Editing a nanobody against N-acetylmuramoyl-L-alanine amidase

Target, N-acetylmuramoyl-L-alanine amidase: MATPITAKALLEALDKEGVKVDEVRNWREHNRNQQGPWGPVHGIMIHHTVTSGAKETVDLVYDGRSDLPGPLAHGCITKDGTVHLTGHGRANHAGTGDGDVLRAVIAERSTPDPNEQDTDGNTHFYGFECENLGDGDDPWPDEQIDAIVRASAALCRHHGWNARSVIGHLEWTNQKTDPRGFTMDALRKKITERLK

Starting nanobody, numbered sequentially rather than by an antibody scheme: QVQLQESGGGLVQAGGSLRLSCAASGTTFSIHYMGWYRQAPGKERELVAGIFSSGNIEYADSVKSRFTISRDNAKNTVYLQMNSLKPEDTAVYYCAAELLRIHSTLYWGQGTQVTVSS

The predicted pose of the binder on its target:
Amino acid sequence: MATPITAKALLEALDKEGVKVDEVRNWREHNRNQQGPWGPVHGIMIHHTVTSGAKETVDLVYDGRSDLPGPLAHGCITKDGTVHLTGHGRANHAGTGDGDVLRAVIAERSTPDPNEQDTDGNTHFYGFECENLGDGDDPWPDEQIDAIVRASAALCRHHGWNARSVIGHLEWTNQKTDPRGFTMDALRKKITERLK
Amino acid sequence: QVQLQESGGGLVQAGGSLRLSCAASGTTFSIHYMGWYRQAPGKERELVAGIFSSGNIEYADSVKSRFTISRDNAKNTVYLQMNSLKPEDTAVYYCAAELLRIHSTLYWGQGTQVTVSS
């Protein structure tokens, strides 16, 4: 049963991984804790934003929109490889998904294909929203992929997780398609190499 | 809110053809993605073909040479031309759509039955 990382420990973990970090506005106090539980944490969920433009994307992830209030992730990872910290606590990113997937994440095993929406993912997952249109034509720069790997490794080291604790939104629910443009197997391979 | 209306399913002999259509309505947002998935009894729902508003297309390996997806952006309608149908193509075919906005849900139609007899 893993207690969520503190804001101080998160900043130290990211610094040790050598990523560029931007602390957005009042991120330490910015959360959805009044709308549901936060923790125990069991993994990291990777998303793309369906947006383009660093500032607009970060503002959207921080603020959300009227029908999807922010924060929409714990960090927004822009194309230049900066991790923008957008919230701390419960974030509005994962929604409901498959409890069998959560059990596999806890066990650090390969996840089954998701086919249920019976479990609240916002309780159990850190979320990174990564700037990309997700349309097959928007490239993922090497420095952005490297930042996603390093930010994931930071949390995995803190919690003693391996790369099986890192999943894509599409692996959590069959109602979402993100991330597109790389495979989660390829990303997890990079995280495994970094954790060695 | 987003509604998907499928049509064109039915019974067809092996080697035959069907054309599926799906129209999206009930939103003012642009449709980022439209696609077709299928689910045979006892199997998981799987991607058949998808098309983005950019024109980028994806196909499942099992259908690449036989199925063609196309899209009319003005009508928010996607089509699946299915040729050289085989009994293993028998399934419920579902239309799916994704809006051009952050955290868009993948919206689903009710499905249309395609049955390919030998």

All structures and binding outcomes here are computed, not measured.

1. The edit T105S changes a residue in the binder's CDR3 loop that only grazes target Q175 and K176. Weaker or stronger: the binder with T105S? Prediction: Stronger. Serine keeps the hydroxyl, drops a methyl group and makes the same faint contacts, so the contacts do not explain the gain. This variant replaces the starting design as the running best.

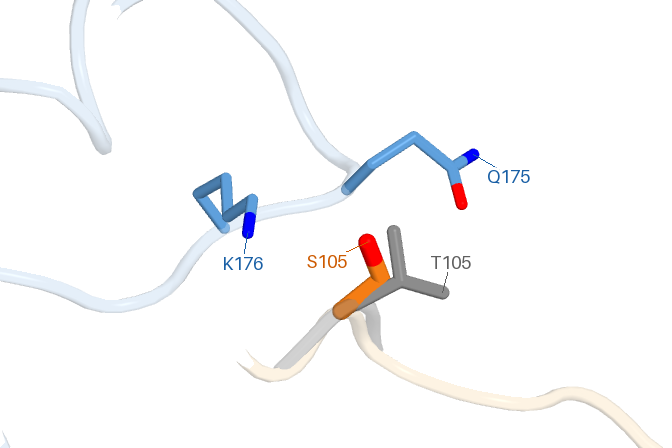
T105S beside target Q175 and K176, with the old side chain in gray, the new one in orange and target residues in blue. Throughout, dashed lines are the polar contacts of just the one model drawn; the text counts only contacts that most of the models share.

2. S104P replaces a CDR3 serine whose backbone hydrogen-bonds to target K176. Should this variant be considered a downgrade from the running best? Prediction: Yes, a downgrade. The variant cannot be placed on the target with confidence, so there are no new contacts to interpret. Proline restricts the backbone and may disfavor the shape this loop needs. The binder keeps S104.

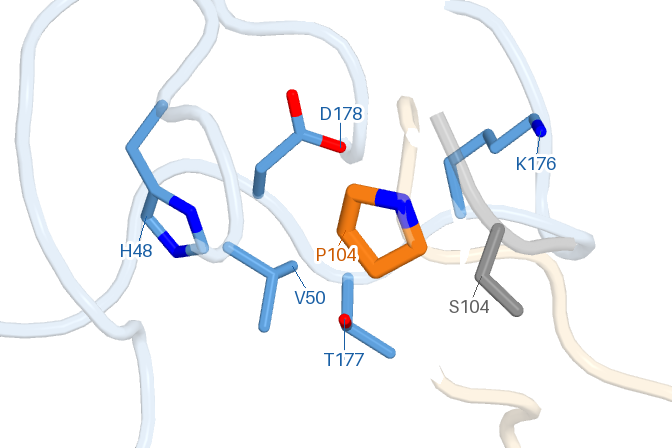
S104P with target H48, V50, K176, T177 and D178.

3. Y33H/S54N edits two binder loops: Y33 in CDR1 lightly brushes target R180, and S54 in CDR2 just reaches target D135 and D137. Does this pair damage the interface? Prediction: No, it likely benefits binding greatly. H33 stays marginal, while N54 rests against target D135 and hydrogen-bonds to it. Elsewhere, binder H32 adds a hydrogen bond to the target G134 backbone, binder E44 meets the like-charged target D113, and binder S104 loses its backbone bond to target K176. Asparagine's longer reach toward D135 plausibly helps, but neither edit is tested alone. Both enter the running best.

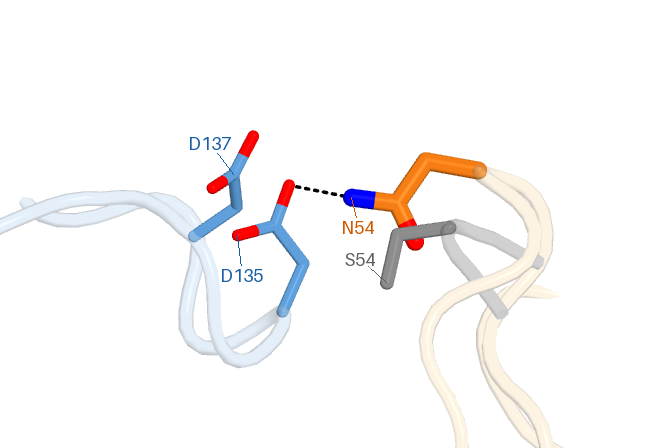
S54N with target D135 and D137.

4. S104P is now made in the updated binder, where S104 has only glancing contact with target R65, Q175 and K176. Does this variant bind more tightly than the running best does? Prediction: No, less tightly. Proline leans on target V50, but binder I102 loses both its backbone hydrogen bond and its packing with target R65. The rigid ring seems to disturb the nearby stretch of CDR3, and the edit is dropped.

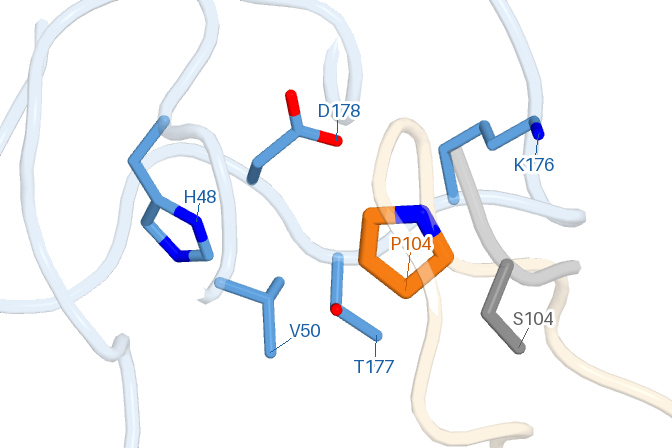
S104P amid target H48, V50, K176, T177 and D178.

5. H103N replaces a CDR3 histidine that sits against target L68, L72, H93 and E129, hydrogen-bonds to E129, and bonds through its backbone to target K176. Up, down or flat: how does this variant affect binding? Prediction: Up. Asparagine keeps the L68 contact and the backbone bond to K176, and adds a side-chain hydrogen bond to K176 and a backbone one to target R65. These polar links from a smaller residue apparently outweigh the ring's lost contacts. H103N is carried forward.

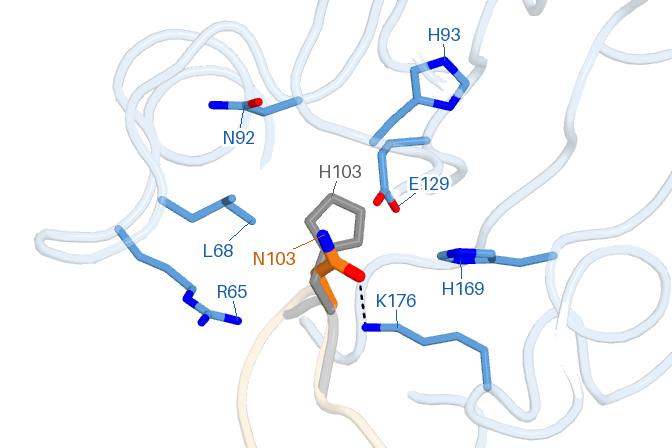
H103N with target R65, L68, H93, E129 and K176 among the residues drawn.

6. I102P/S105D makes two CDR3 edits. Binder I102 nestles among target T49, L60, R65, L72 and E129, with a backbone hydrogen bond to R65, while binder S105 now hydrogen-bonds to target K176. Is the binder with both edits weaker or stronger? Prediction: Much weaker. D105 forms a salt bridge with K176, but P102 reaches only target T49, T51 and L60, and binder N103 also loses its backbone bond to R65. Losing isoleucine's nonpolar bulk and the backbone links may cost more than the salt bridge returns, though the edits' effects cannot be separated. Neither is kept.

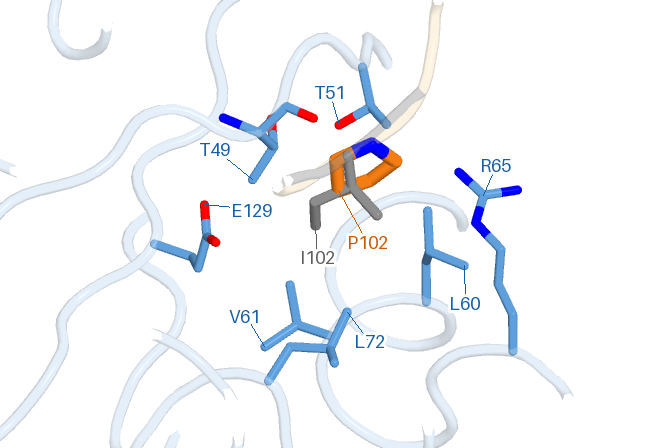
I102P with target T49, T51, L60, V61, R65, L72 and E129.

7. R101K/L106S also falls in CDR3. Binder R101 forms a salt bridge with target D67 and lies along the like-charged target R65, while binder L106 rests on target Q175 and T177 and pairs backbone to backbone with Q175. Would this variant count as a downgrade from the running best? Prediction: Yes, a downgrade. K101 preserves arginine's contacts. S106 adds a hydrogen bond to the Q175 backbone but no longer covers T177, and binder N103 and S105 lose their respective bonds to target R65 and K176. Reduced packing at 106 is a plausible cause, although neither edit is isolated. The running best stands.

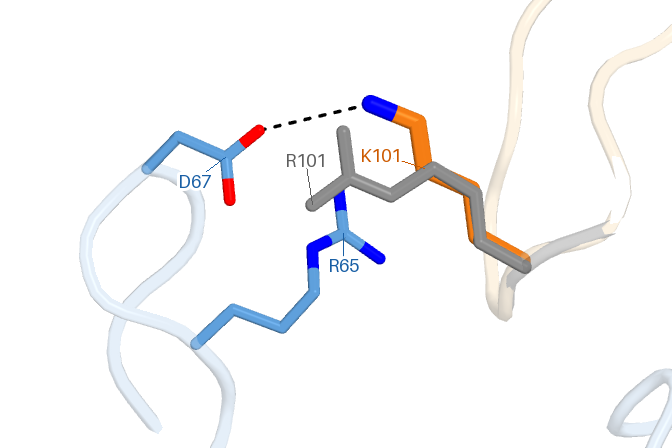
R101K with target R65 and D67.

8. S104P is made next to the binder's N103 this time, replacing a serine that skims target R65, Q175 and K176. Can you tell whether it damages the interface in this setting? Prediction: Yes, binding likely suffers. P104 touches target V50 and makes a backbone hydrogen bond to K176, yet N103 loses its backbone bond to R65. As in variant 4, proline appears to loosen the loop's hold on R65. Serine stays.

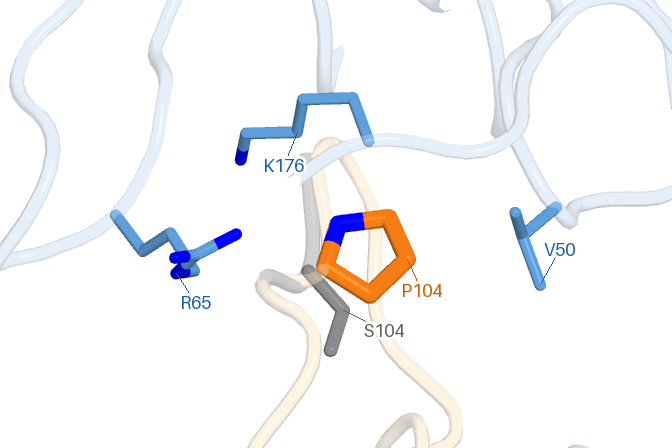
S104P with target V50, R65 and K176.

9. N56I replaces a CDR2 asparagine that hydrogen-bonds to the backbone of target D135. Does this variant hold the target more tightly than the running best does? Prediction: No, about as tightly. Isoleucine trades that bond for contact with target G136 and D137, while binder N54 loses its packing against D135. The gains and losses seem to cancel, and the running best keeps N56.

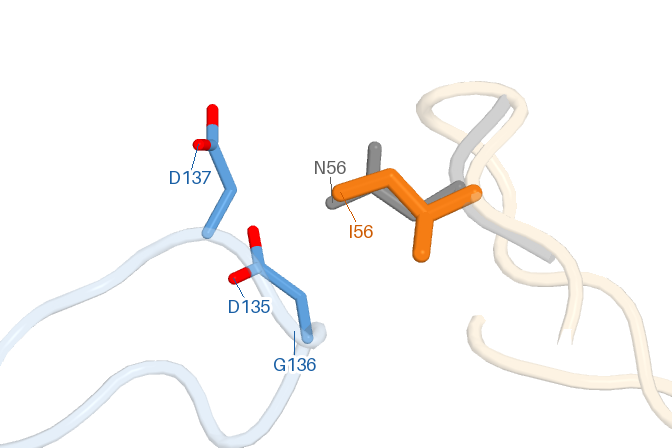
N56I with target D135, G136 and D137.

10. L106Y puts an aromatic ring in place of the CDR3 leucine that lies against target Q175 and T177 and shares a backbone hydrogen bond with Q175. Does binding go up, go down or stay flat? Prediction: Down, by a wide margin. Tyrosine keeps those contacts, but binder E98 loses its packing with T177 and binder S105 its hydrogen bond to target K176. The larger ring may unsettle its neighbors, though these changes hardly explain so large a drop. Leucine is retained.

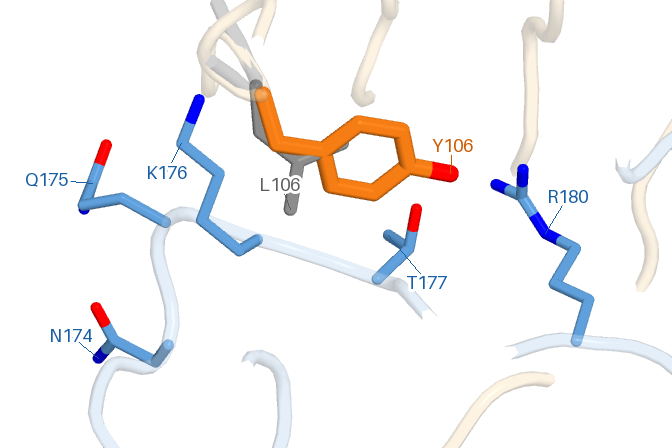
L106Y with target N174, Q175, K176, T177 and R180.

11. R101G removes the CDR3 side chain that pairs with target D67 and lies against the positively charged target R65. Weaker or stronger: the binder with R101G? Prediction: Far weaker. Glycine makes only faint contact with target T49 and V50, and the salt bridge is gone. Binder I102 loses packing with R65 and binder N54 loses part of its hold on target D135, while new contacts include a hydrogen bond from binder W108 to the target N174 backbone. A long, positive side chain reaching D67 seems worth any repulsion from R65, and glycine may also slacken the loop. R101 stays.

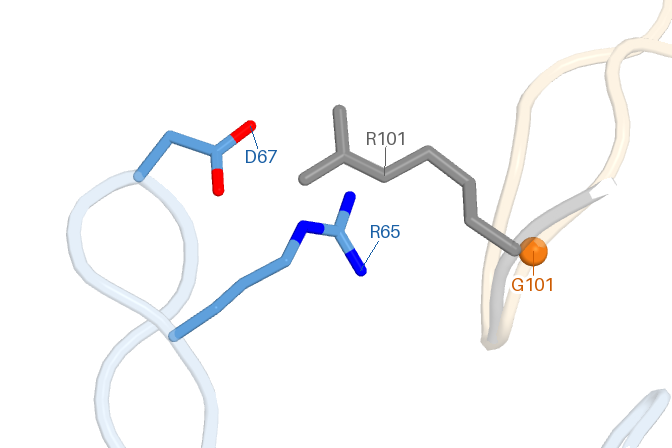
R101G with target R65 and D67.

12. R101Y/N103D changes the binder arginine that contacts target D67 and R65, along with the asparagine that touches target L68 and hydrogen-bonds to target R65 and K176. Is this variant a downgrade from the running best? Prediction: Yes, a large one. Y101 lies against R65 but forms no salt bridge. D103 keeps the backbone bond to K176 while placing a negative charge near target E129 and D178, and the backbone bonds from binder positions 102 and 103 to R65 disappear. Both the lost charge pair and the new repulsion could contribute, in unknown shares. Both edits are discarded.

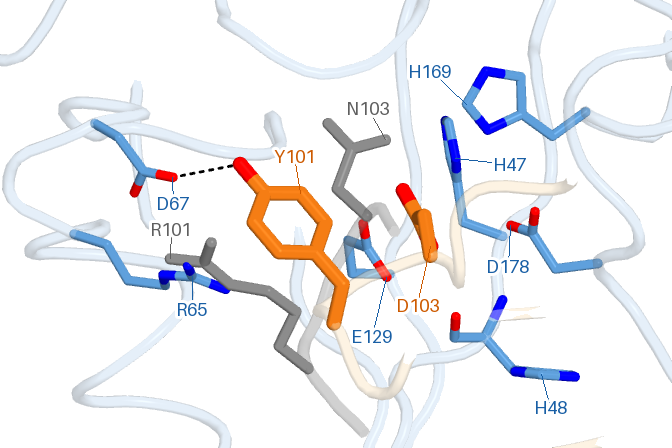
R101Y/N103D with target H47, H48, R65, D67, E129, H169 and D178.

13. H32V replaces a CDR1 histidine that touches target V50 and D135 and hydrogen-bonds to the backbone of target L133 and G134. Does the edit harm the interface? Prediction: Yes, binding likely suffers badly. Valine keeps only the D135 contact, and binder N54 loses its packing and a hydrogen bond there. Binder F52 and L100 pick up contacts with target G136 and V50, respectively. Valine's side chain cannot hydrogen-bond, and the added packing apparently cannot replace histidine's polar links to the target backbone. H32 remains.

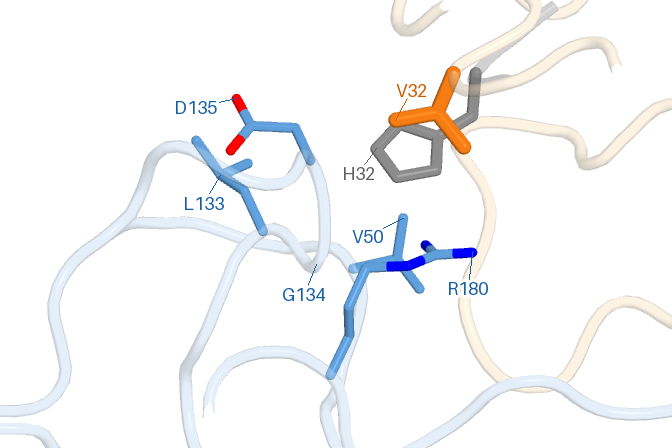
H32V with target V50, L133, G134, D135 and R180.

14. N56H swaps the CDR2 amide that bonds to the target D135 backbone for an imidazole ring. Does this variant bind more tightly than the running best? Prediction: No, roughly as tightly. Histidine gives up the hydrogen bond and settles against target G136. Together with N56I, this suggests that contact with the neighboring surface can stand in for that bond. The running best is unchanged.

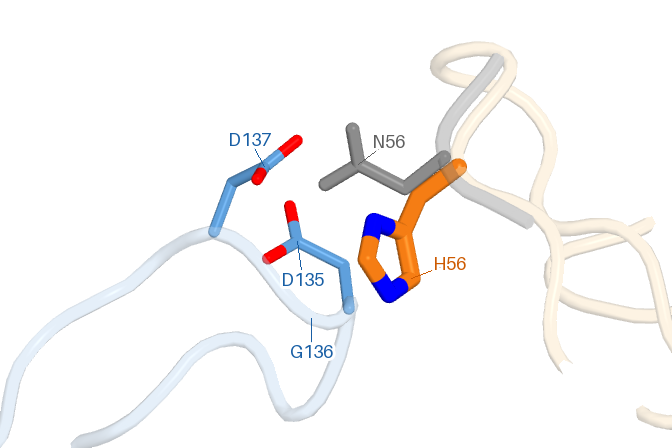
N56H with target D135, G136 and D137.

15. N54F replaces the CDR2 asparagine that sits against target D135 and hydrogen-bonds to both its side chain and its backbone. Up, down or flat: what does this variant do to binding? Prediction: Sharply down. Phenylalanine still touches D135 but makes neither bond. Farther away, binder E98 loses packing with target T177, and binder I102 and N103 each give up some contact with target R65. A nonpolar ring is probably a poor partner for an aspartate that favors hydrogen-bond donors. N54 is kept.

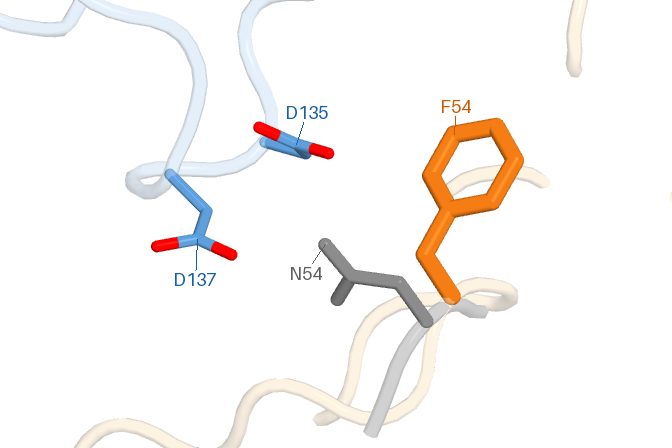
N54F with target D135 and D137.

The best design overall carries Y33H/S54N/H103N/T105S. Its interface is modelled with confidence, and it is predicted to bind far better than the starting nanobody.

Final sequence: QVQLQESGGGLVQAGGSLRLSCAASGTTFSIHHMGWYRQAPGKERELVAGIFSNGNIEYADSVKSRFTISRDNAKNTVYLQMNSLKPEDTAVYYCAAELLRINSSLYWGQGTQVTVSS

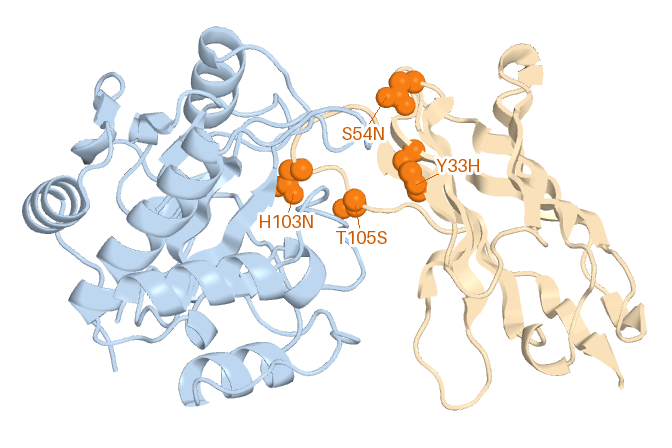
The final complex, with the target in pale blue, the binder in pale orange and the side chains that differ from the start as orange spheres.

What does this target want from a binder? In CDR3, the predictions favor a long, positive side chain at 101 to pair with target D67, and a compact, neutral amide at 103 to hydrogen-bond with target K176. They prefer serine to threonine at 105, and a medium-sized aliphatic residue at 106 over target Q175 and T177. Isoleucine at 102 appears well suited to the patch around target T49, L60 and L72, although it is changed only as part of a pair.

In CDR1 and CDR2, the predictions favor hydrogen-bonding side chains facing target L133 to D135: histidine at 32 and asparagine at 54. Binder position 56 is more forgiving, accepting isoleucine or histidine. Binder F52, against target D135 and R180, and binder E98, in a salt bridge with R180, also belong to the modelled interface but are never varied.

The predictions disfavor proline at binder position 104, glycine at 101, valine at 32 and bulky aromatic rings at 54 or 106. Proline at 102, serine at 106, tyrosine at 101 and an acid at 103 also look unfavorable, though that evidence comes only from paired edits.